# Side-chain requirements of a minibinder for a CENP-V/GFA domain-containing protein

The site on this CENP-V/GFA domain-containing protein posed a mixed chemical problem. Aromatic side chains lay among loops rich in glycine and serine, so a binder had to cover nonpolar rings while accommodating polar backbone groups. All structures and binding outcomes described here came from computation rather than measurement.

Target sequence: MPLIASCHCGATKIQAPVPTSATECNCTYCARTGAVWAYYKPGEMQMLSQEGEATYSASEAGNLHHFCGRCGMQTWGESPDWASVYNVDGTPKPGFEAGSFPSARIHALNLRLVDDLDWSAIAVEKVDGRNSW

The starting minibinder had 72 residues: GLNFYHHDAAAAFLLRILRGPAPKDIAALRRMVANIRKNVGTSEEAERHPENRKLREVLEIGEELLREREAQ

A model of the two together, with the target as the first chain:
């Protein structure tokens, strides 16, 4: 059964499959949001409403952080899907050059916005995004 | 897996590629630097943005590496 994530005021509601895993990152952005991310391909999440949605980003091609412009809740994000171009060891997949930016995007849903989520059924991985450099 | 979905991961990943064995060909290095430059934001707001700041640092490293190789 799908889950529903909602910002505090209800202007943003997102339906998605229940995840089995999630990520908690300590980078400077993520730490400030307190978010726990579940990742989805485009089309796997359904935007039931997004009235007054706003974004925060450094560039159009990079990470795009969506939040509710009414109540300020960080709802979801999208970023280049680096796994679509690169192998785990950093080498480009066939047909791609080193340094290429993916055209494919990946979505991240803030699971903190889901009421009554069964956290015991989700493997949450802590990621050191602050120092992984 | 690849943890490139967070805001700093792209910069860190690209820096790892620049410091590694590829690209060894100067034409390939030039293309890599051009790809990075294309994705760095140029507005005043973008220049202050923490995610853009990291990408600019990576770009500066790539441009210096390219200059060094072009001087050979």
């Amino acid at each position: 059964m799908p889950l529903i994530a909602s910002c505090h005021c209800g202007a943003t509601k997102i339906q998605a499959p229940v995840p089995t895993s999630a990520t908690e990152c300590n980078c400077t952005y993520c730490a400030r949001t307190g978010a726990v991310w579940a990742y989805y391909k485009p089309g796997e999440m359904q935007m039931l409403s997004q009235e007054g949605e706003a974004t925060y980003s450094a560039s159009e091609a990079g990470n795009l952080h969506h939040f509710c412009g009414r109540c300020g809740m960080q709802t979801w994000g999208e970023s280049p899907d680096w796994a679509s171009v690169y192998n785990v060891d950093g080498t480009p997949k066939p047909g791609f050059e080193a340094g290429s930016f993916p055209s494919a995007r990946i979505h991240a849903l803030n699971l903190r916005l889901v009421d009554d989520l069964d956290w015991s059924a989700i493997a949450v991985e802590k990621v050191d995004g602050r120092n992984s450099w | 897996g690849l943890n490139f979905y967070h805001h700093d991961a792209a910069a860190a990943f690209l820096l790892r590629i620049l410091r590694g064995p590829a690209p060894k060909d100067i034409a390939a290095l030039r293309r890599m630097v051009a790809n990075i430059r294309k994705n760095v934001g140029t507005s005043e707001e973008a220049e202050r943005h923490p995610e853009n700041r990291k990408l600019r640092e990576v770009l500066e490293i790539g441009e210096e590496l390219l200059r060094e190789r072009e001087a050979q």

Each design was made from, and compared with, the best one so far, termed the incumbent.

(1) E51H underperformed the starting design in silico. E51, in binder helix 4, had hydrogen-bonded to target H65, and the variant could not be placed reliably on the target. Histidine may have been a poor substitute for the charge or reach of glutamate.

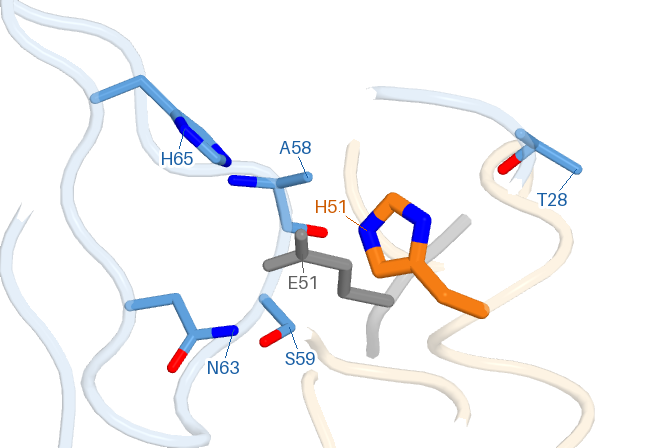
The E51H site with target T28, A58, S59, N63 and H65, showing the old side chain in gray, the new one in orange and target residues in blue. Throughout, dashed lines are the polar contacts of just the one model drawn; the text counts only contacts that most of the models share.

(2) The double replacement L2P/L14Y also underperformed. L2, in the binder's N-terminal loop, had rested against target W82, A83 and Y86 to V88, while L14 in helix 1 had met target W82 and F101. No dependable binding mode emerged. Either a constrained loop or an added hydroxyl among aromatic rings could have been responsible.

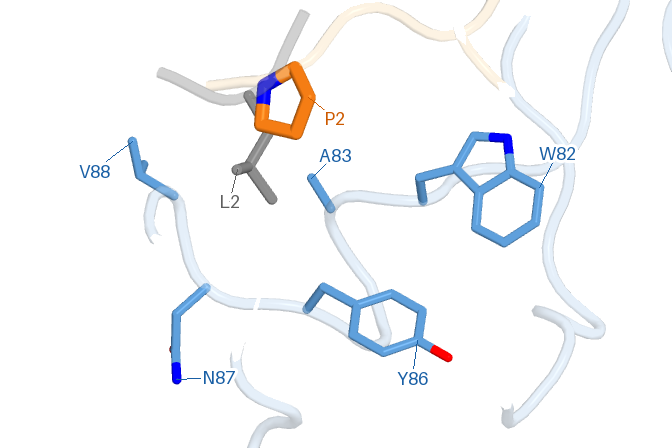
L2P beside target W82, A83, Y86, N87 and V88.

(3) With L2V/E51Y, the binder again underperformed in silico, and its placement was uncertain. Valine shortened the side chain facing the target's W82 patch, and tyrosine removed the carboxylate facing target H65. The result was compatible with a preference for glutamate at position 51, although the two effects could not be separated.

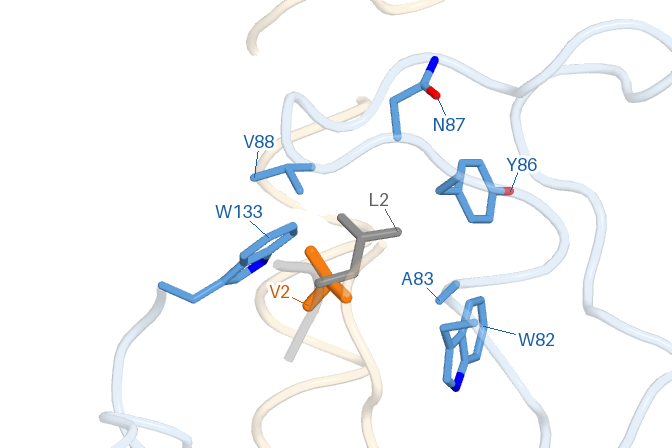
L2V with target W82, A83, Y86, V88 and W133.

(4) M32E underperformed the incumbent. The methionine, in binder helix 2, had lain against target G99, and the variant gave no trustworthy complex. Glycine offers no countercharge, so a carboxylate there would probably have shed water without compensation.

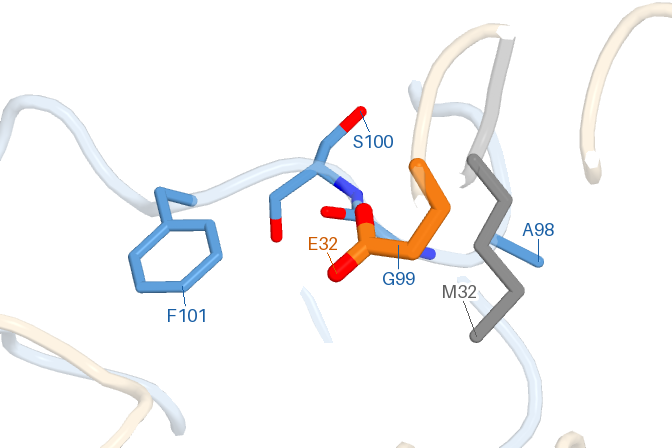
M32E overlaid on the earlier design's pose, near target A98, G99, S100 and F101.

(5) L14I/H49D performed about level with the incumbent and was not retained. Isoleucine preserved the contacts with target W82 and F101. In a binder loop, D49 kept contact with target A58 but gave up the histidine's interactions with target Y56 and S57. The bond from binder E51 to target H65 also disappeared, suggesting that it was not essential, while a new one from binder H7 to target N63 may have offset the losses.

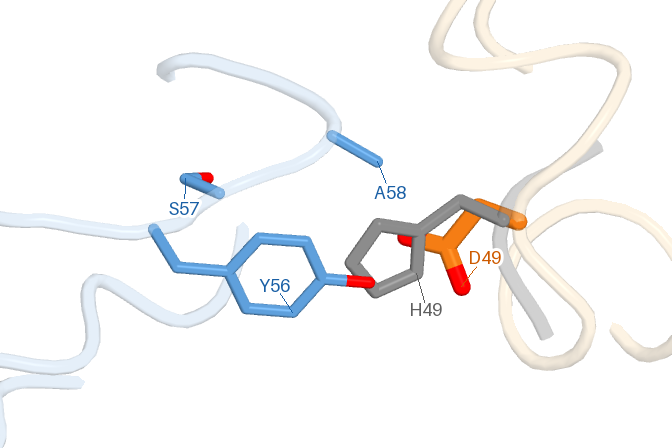
H49D alongside target Y56, S57 and A58.

(6) I36R underperformed by a wide margin in silico. I36, in binder helix 2, had touched target F101, and the arginine variant had no reliable docked position. A long, charged side chain presumably suited neither this nonpolar contact nor the binder's packing around it.

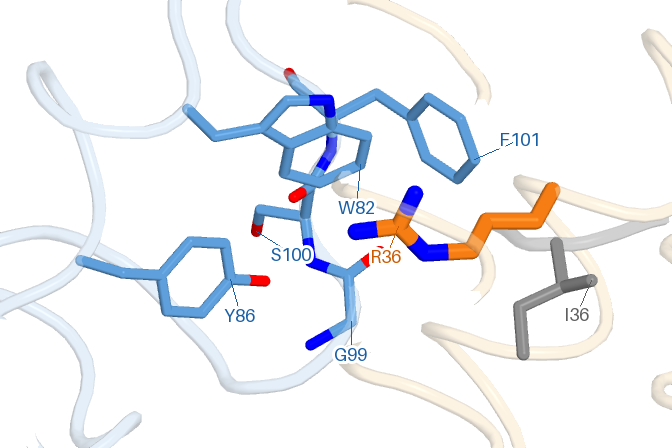
I36R superimposed on the earlier design's pose, with target W82, Y86 and F101.

(7) A12R outperformed the starting design in silico and became the incumbent. Alanine in binder helix 1 had contacted only target W133. Arginine kept that contact and added hydrogen bonds to the target backbone at G129 and S132. The gain plausibly arose because arginine can lay its stem against a ring while donating bonds to carbonyls beyond it.

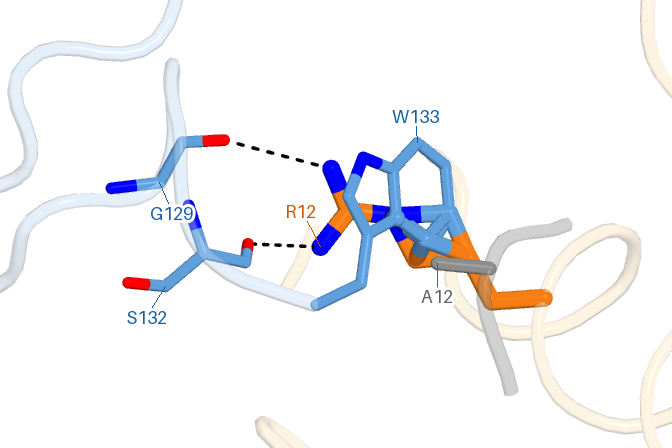
A12R with target G129, S132 and W133.

(8) Added to this incumbent, N39R underperformed. The helix 2 arginine maintained the asparagine's contact with target F101 and reached target A61, but formed no hydrogen bond to the target. Binder E51 meanwhile lost bonds to target N63 and H65, so the extra packing may not have repaid the polar losses.

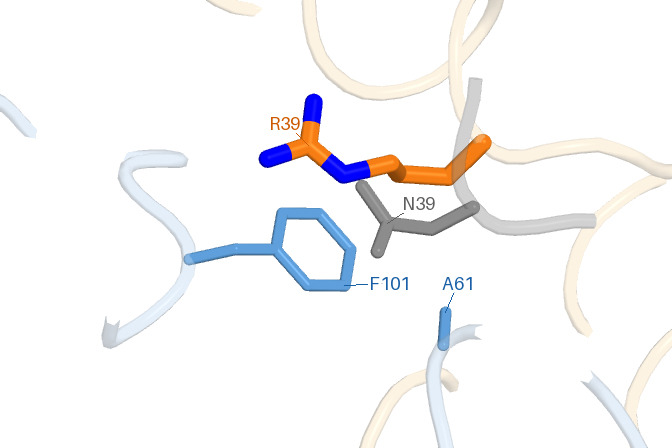
N39R next to target A61 and F101.

(9) F4I/P50A underperformed severely. In the incumbent, the binder's loop residue F4 had spanned target W82, A83 and Y86 to V88, whereas isoleucine reached only A83. P50, in binder helix 4, had merely grazed target Y56, and alanine made no persistent contact. Loss of the ring was the likelier cause, although removing proline could also have altered the backbone.

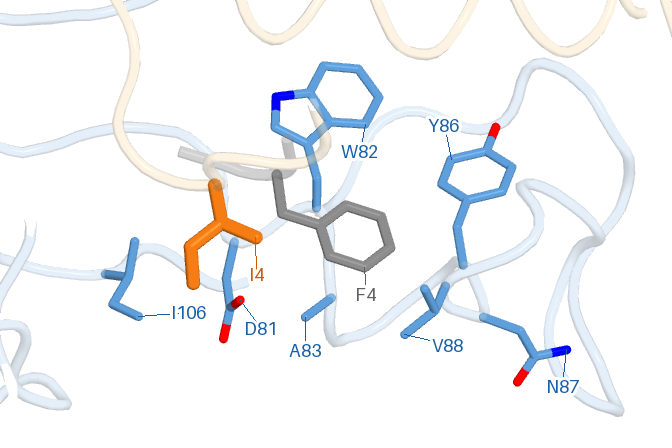
F4I among target W82, A83, Y86, N87 and V88.

(10) The incumbent also far outperformed F4N/I36L in silico. N4 only brushed target Y39 and A83, and L36 lost the isoleucine's marginal contact with target F101. The binder shifted, and its H6 and R12 no longer bonded to target G129. This again suggested an anchoring role for the F4 ring, though neither design isolated it.

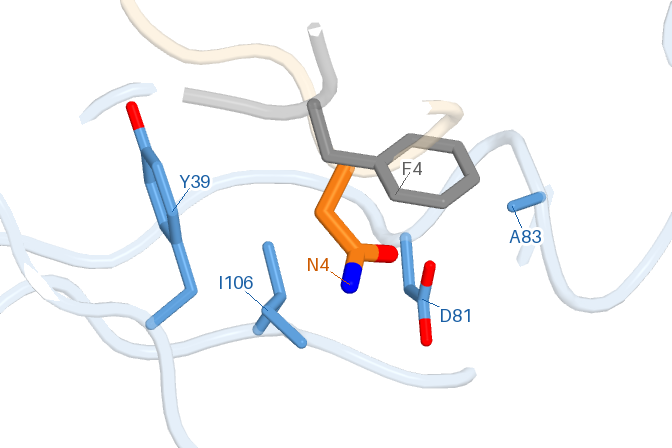
F4N with target Y39, D81, A83 and I106, the old binder overlaid on the new pose.

(11) H6F underperformed in silico. The binder's loop histidine had contacted target C27 and hydrogen-bonded to the backbone of target G129. Phenylalanine instead settled against target C25, C27 and C30. Its ring cannot form that bond, and wider contact with the cysteines apparently did not compensate.

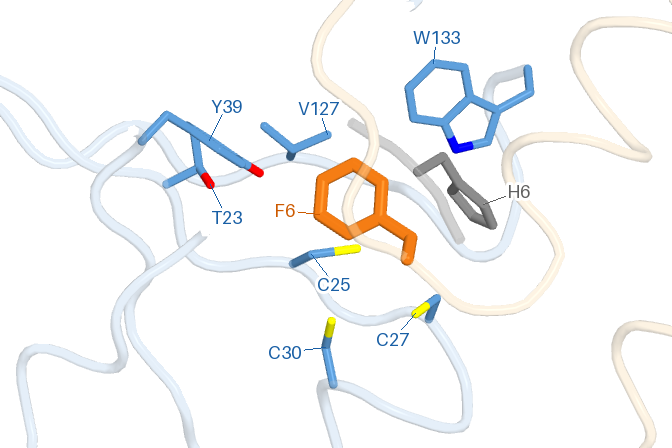
H6F near target C25, C27, C30, Y39 and W133.

(12) A10E/M32F outperformed the incumbent, and both replacements were carried forward with A12R. In helix 1, E10 retained the alanine's packing against target W82 and added a hydrogen bond to it, presumably through the indole NH. F32 covered target G99, as methionine had, and extended to target F101. Either the polar bond or the aromatic pairing could have supplied the gain.

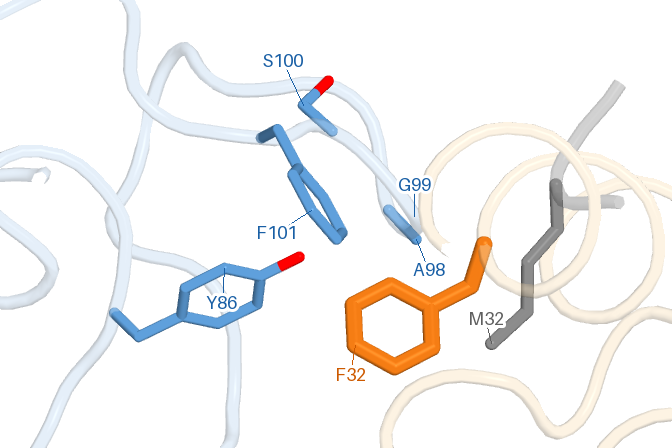
M32F beside target Y86, G99 and F101.

(13) R31H underperformed heavily in silico. From binder helix 2, R31 had lain along target E97 and G99, forming a salt bridge with E97 and a hydrogen bond to the backbone of target A98. Histidine scarcely reached G99. Being shorter and mostly neutral, it probably could not secure this target loop.

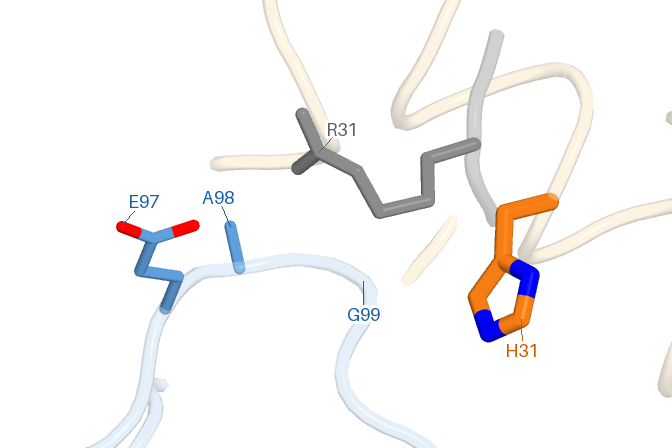
R31H with target E97, A98 and G99.

(14) The single replacement F32L underperformed. Leucine still touched target G99 but no longer met target F101. Since binder E10 was unchanged, the comparison supported a contribution from the phenylalanine itself and suggested that hydrophobicity alone could not match the ring's reach.

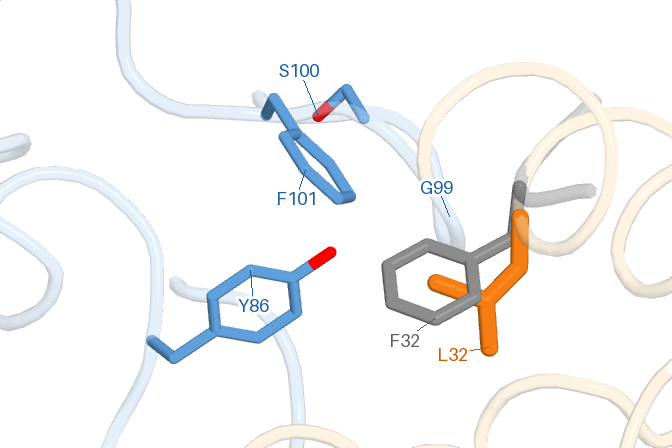
F32L alongside target Y86, G99, S100 and F101.

(15) N39L/H49L likewise underperformed in silico. L39 stayed against target F101 and gained a bond from its backbone to target S59. L49 still touched target A58, but lost the histidine's bond to that residue's backbone and its contacts with target Y56 and S57. Removing two polar side chains may have been costly, but the effect could not be assigned to either.

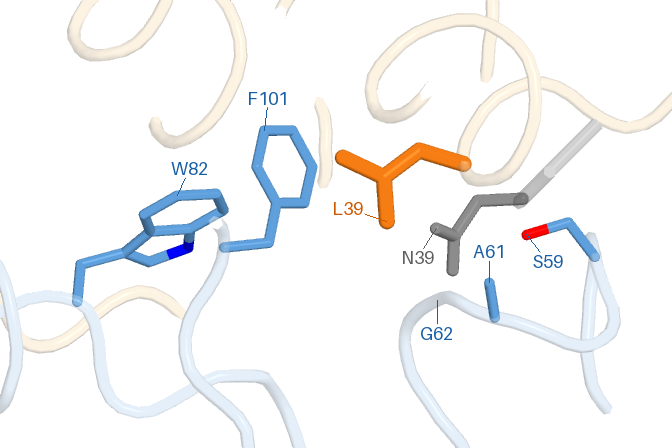
N39L among target S59, A61, G62, W82 and F101.

(16) N39R, now in the presence of A10E/M32F, outperformed the incumbent in silico and was retained. Where asparagine had touched only target F101, arginine also met target G62 and P80. It hydrogen-bonded to target N63 and the backbone of target A61, while its own backbone bonded to target S59. These bonds had been absent in design 8, suggesting that the intervening replacements let arginine find polar partners.

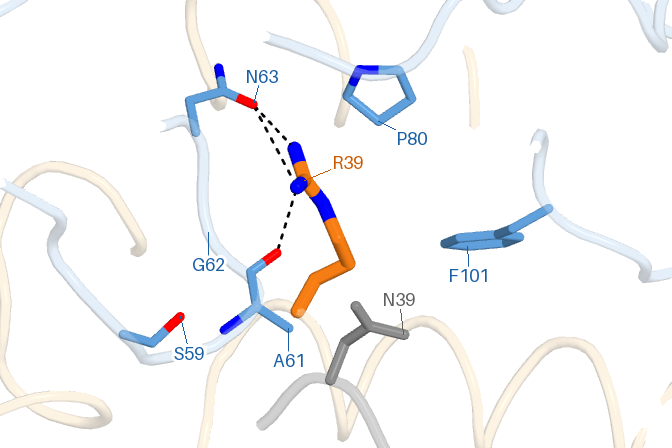
N39R with target S59, A61, G62, N63, P80 and F101.

The best design overall was therefore A10E/A12R/M32F/N39R. It far outperformed the starting minibinder in silico, and its interface was predicted with confidence.

Final sequence: GLNFYHHDAEARFLLRILRGPAPKDIAALRRFVANIRKRVGTSEEAERHPENRKLREVLEIGEELLREREAQ

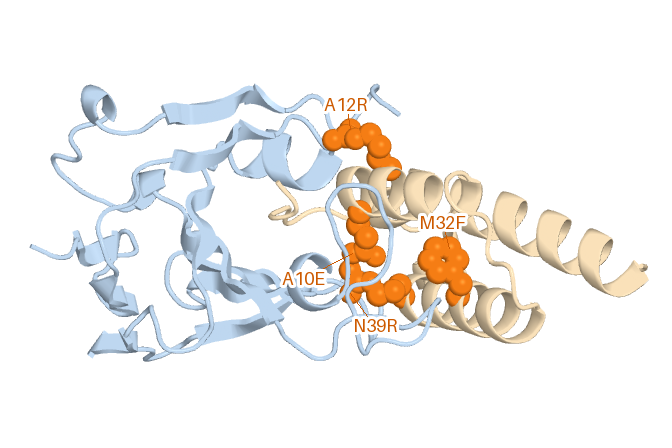
The whole final complex, with the target in pale blue, the binder in pale orange and side chains that differ from the start as orange spheres.

Taken together, the predictions favored a binder that covered the target's aromatic rings and hydrogen-bonded to the neighboring loops. Nonpolar binder residues L2, F4, F13, L14 and I17 covered the region around target W82 and Y86, with phenylalanine apparently preferred at position 4. Phenylalanine was also favored at binder position 32, where it reached target F101. Glutamate at position 10 accompanied that gain but was never tested alone. Arginine was favored at three binder positions: 12, beside target W133 and the adjacent backbone; 31, along target E97 to G99; and 39, by target A61 to N63, though only once E10 and F32 were present. Histidine at binder position 6 and glutamate at 51 were best left in place. The predictions disfavored an acid at 32, arginine at 36, histidine in place of arginine at 31, and designs that gave up the ring at 4 or 32.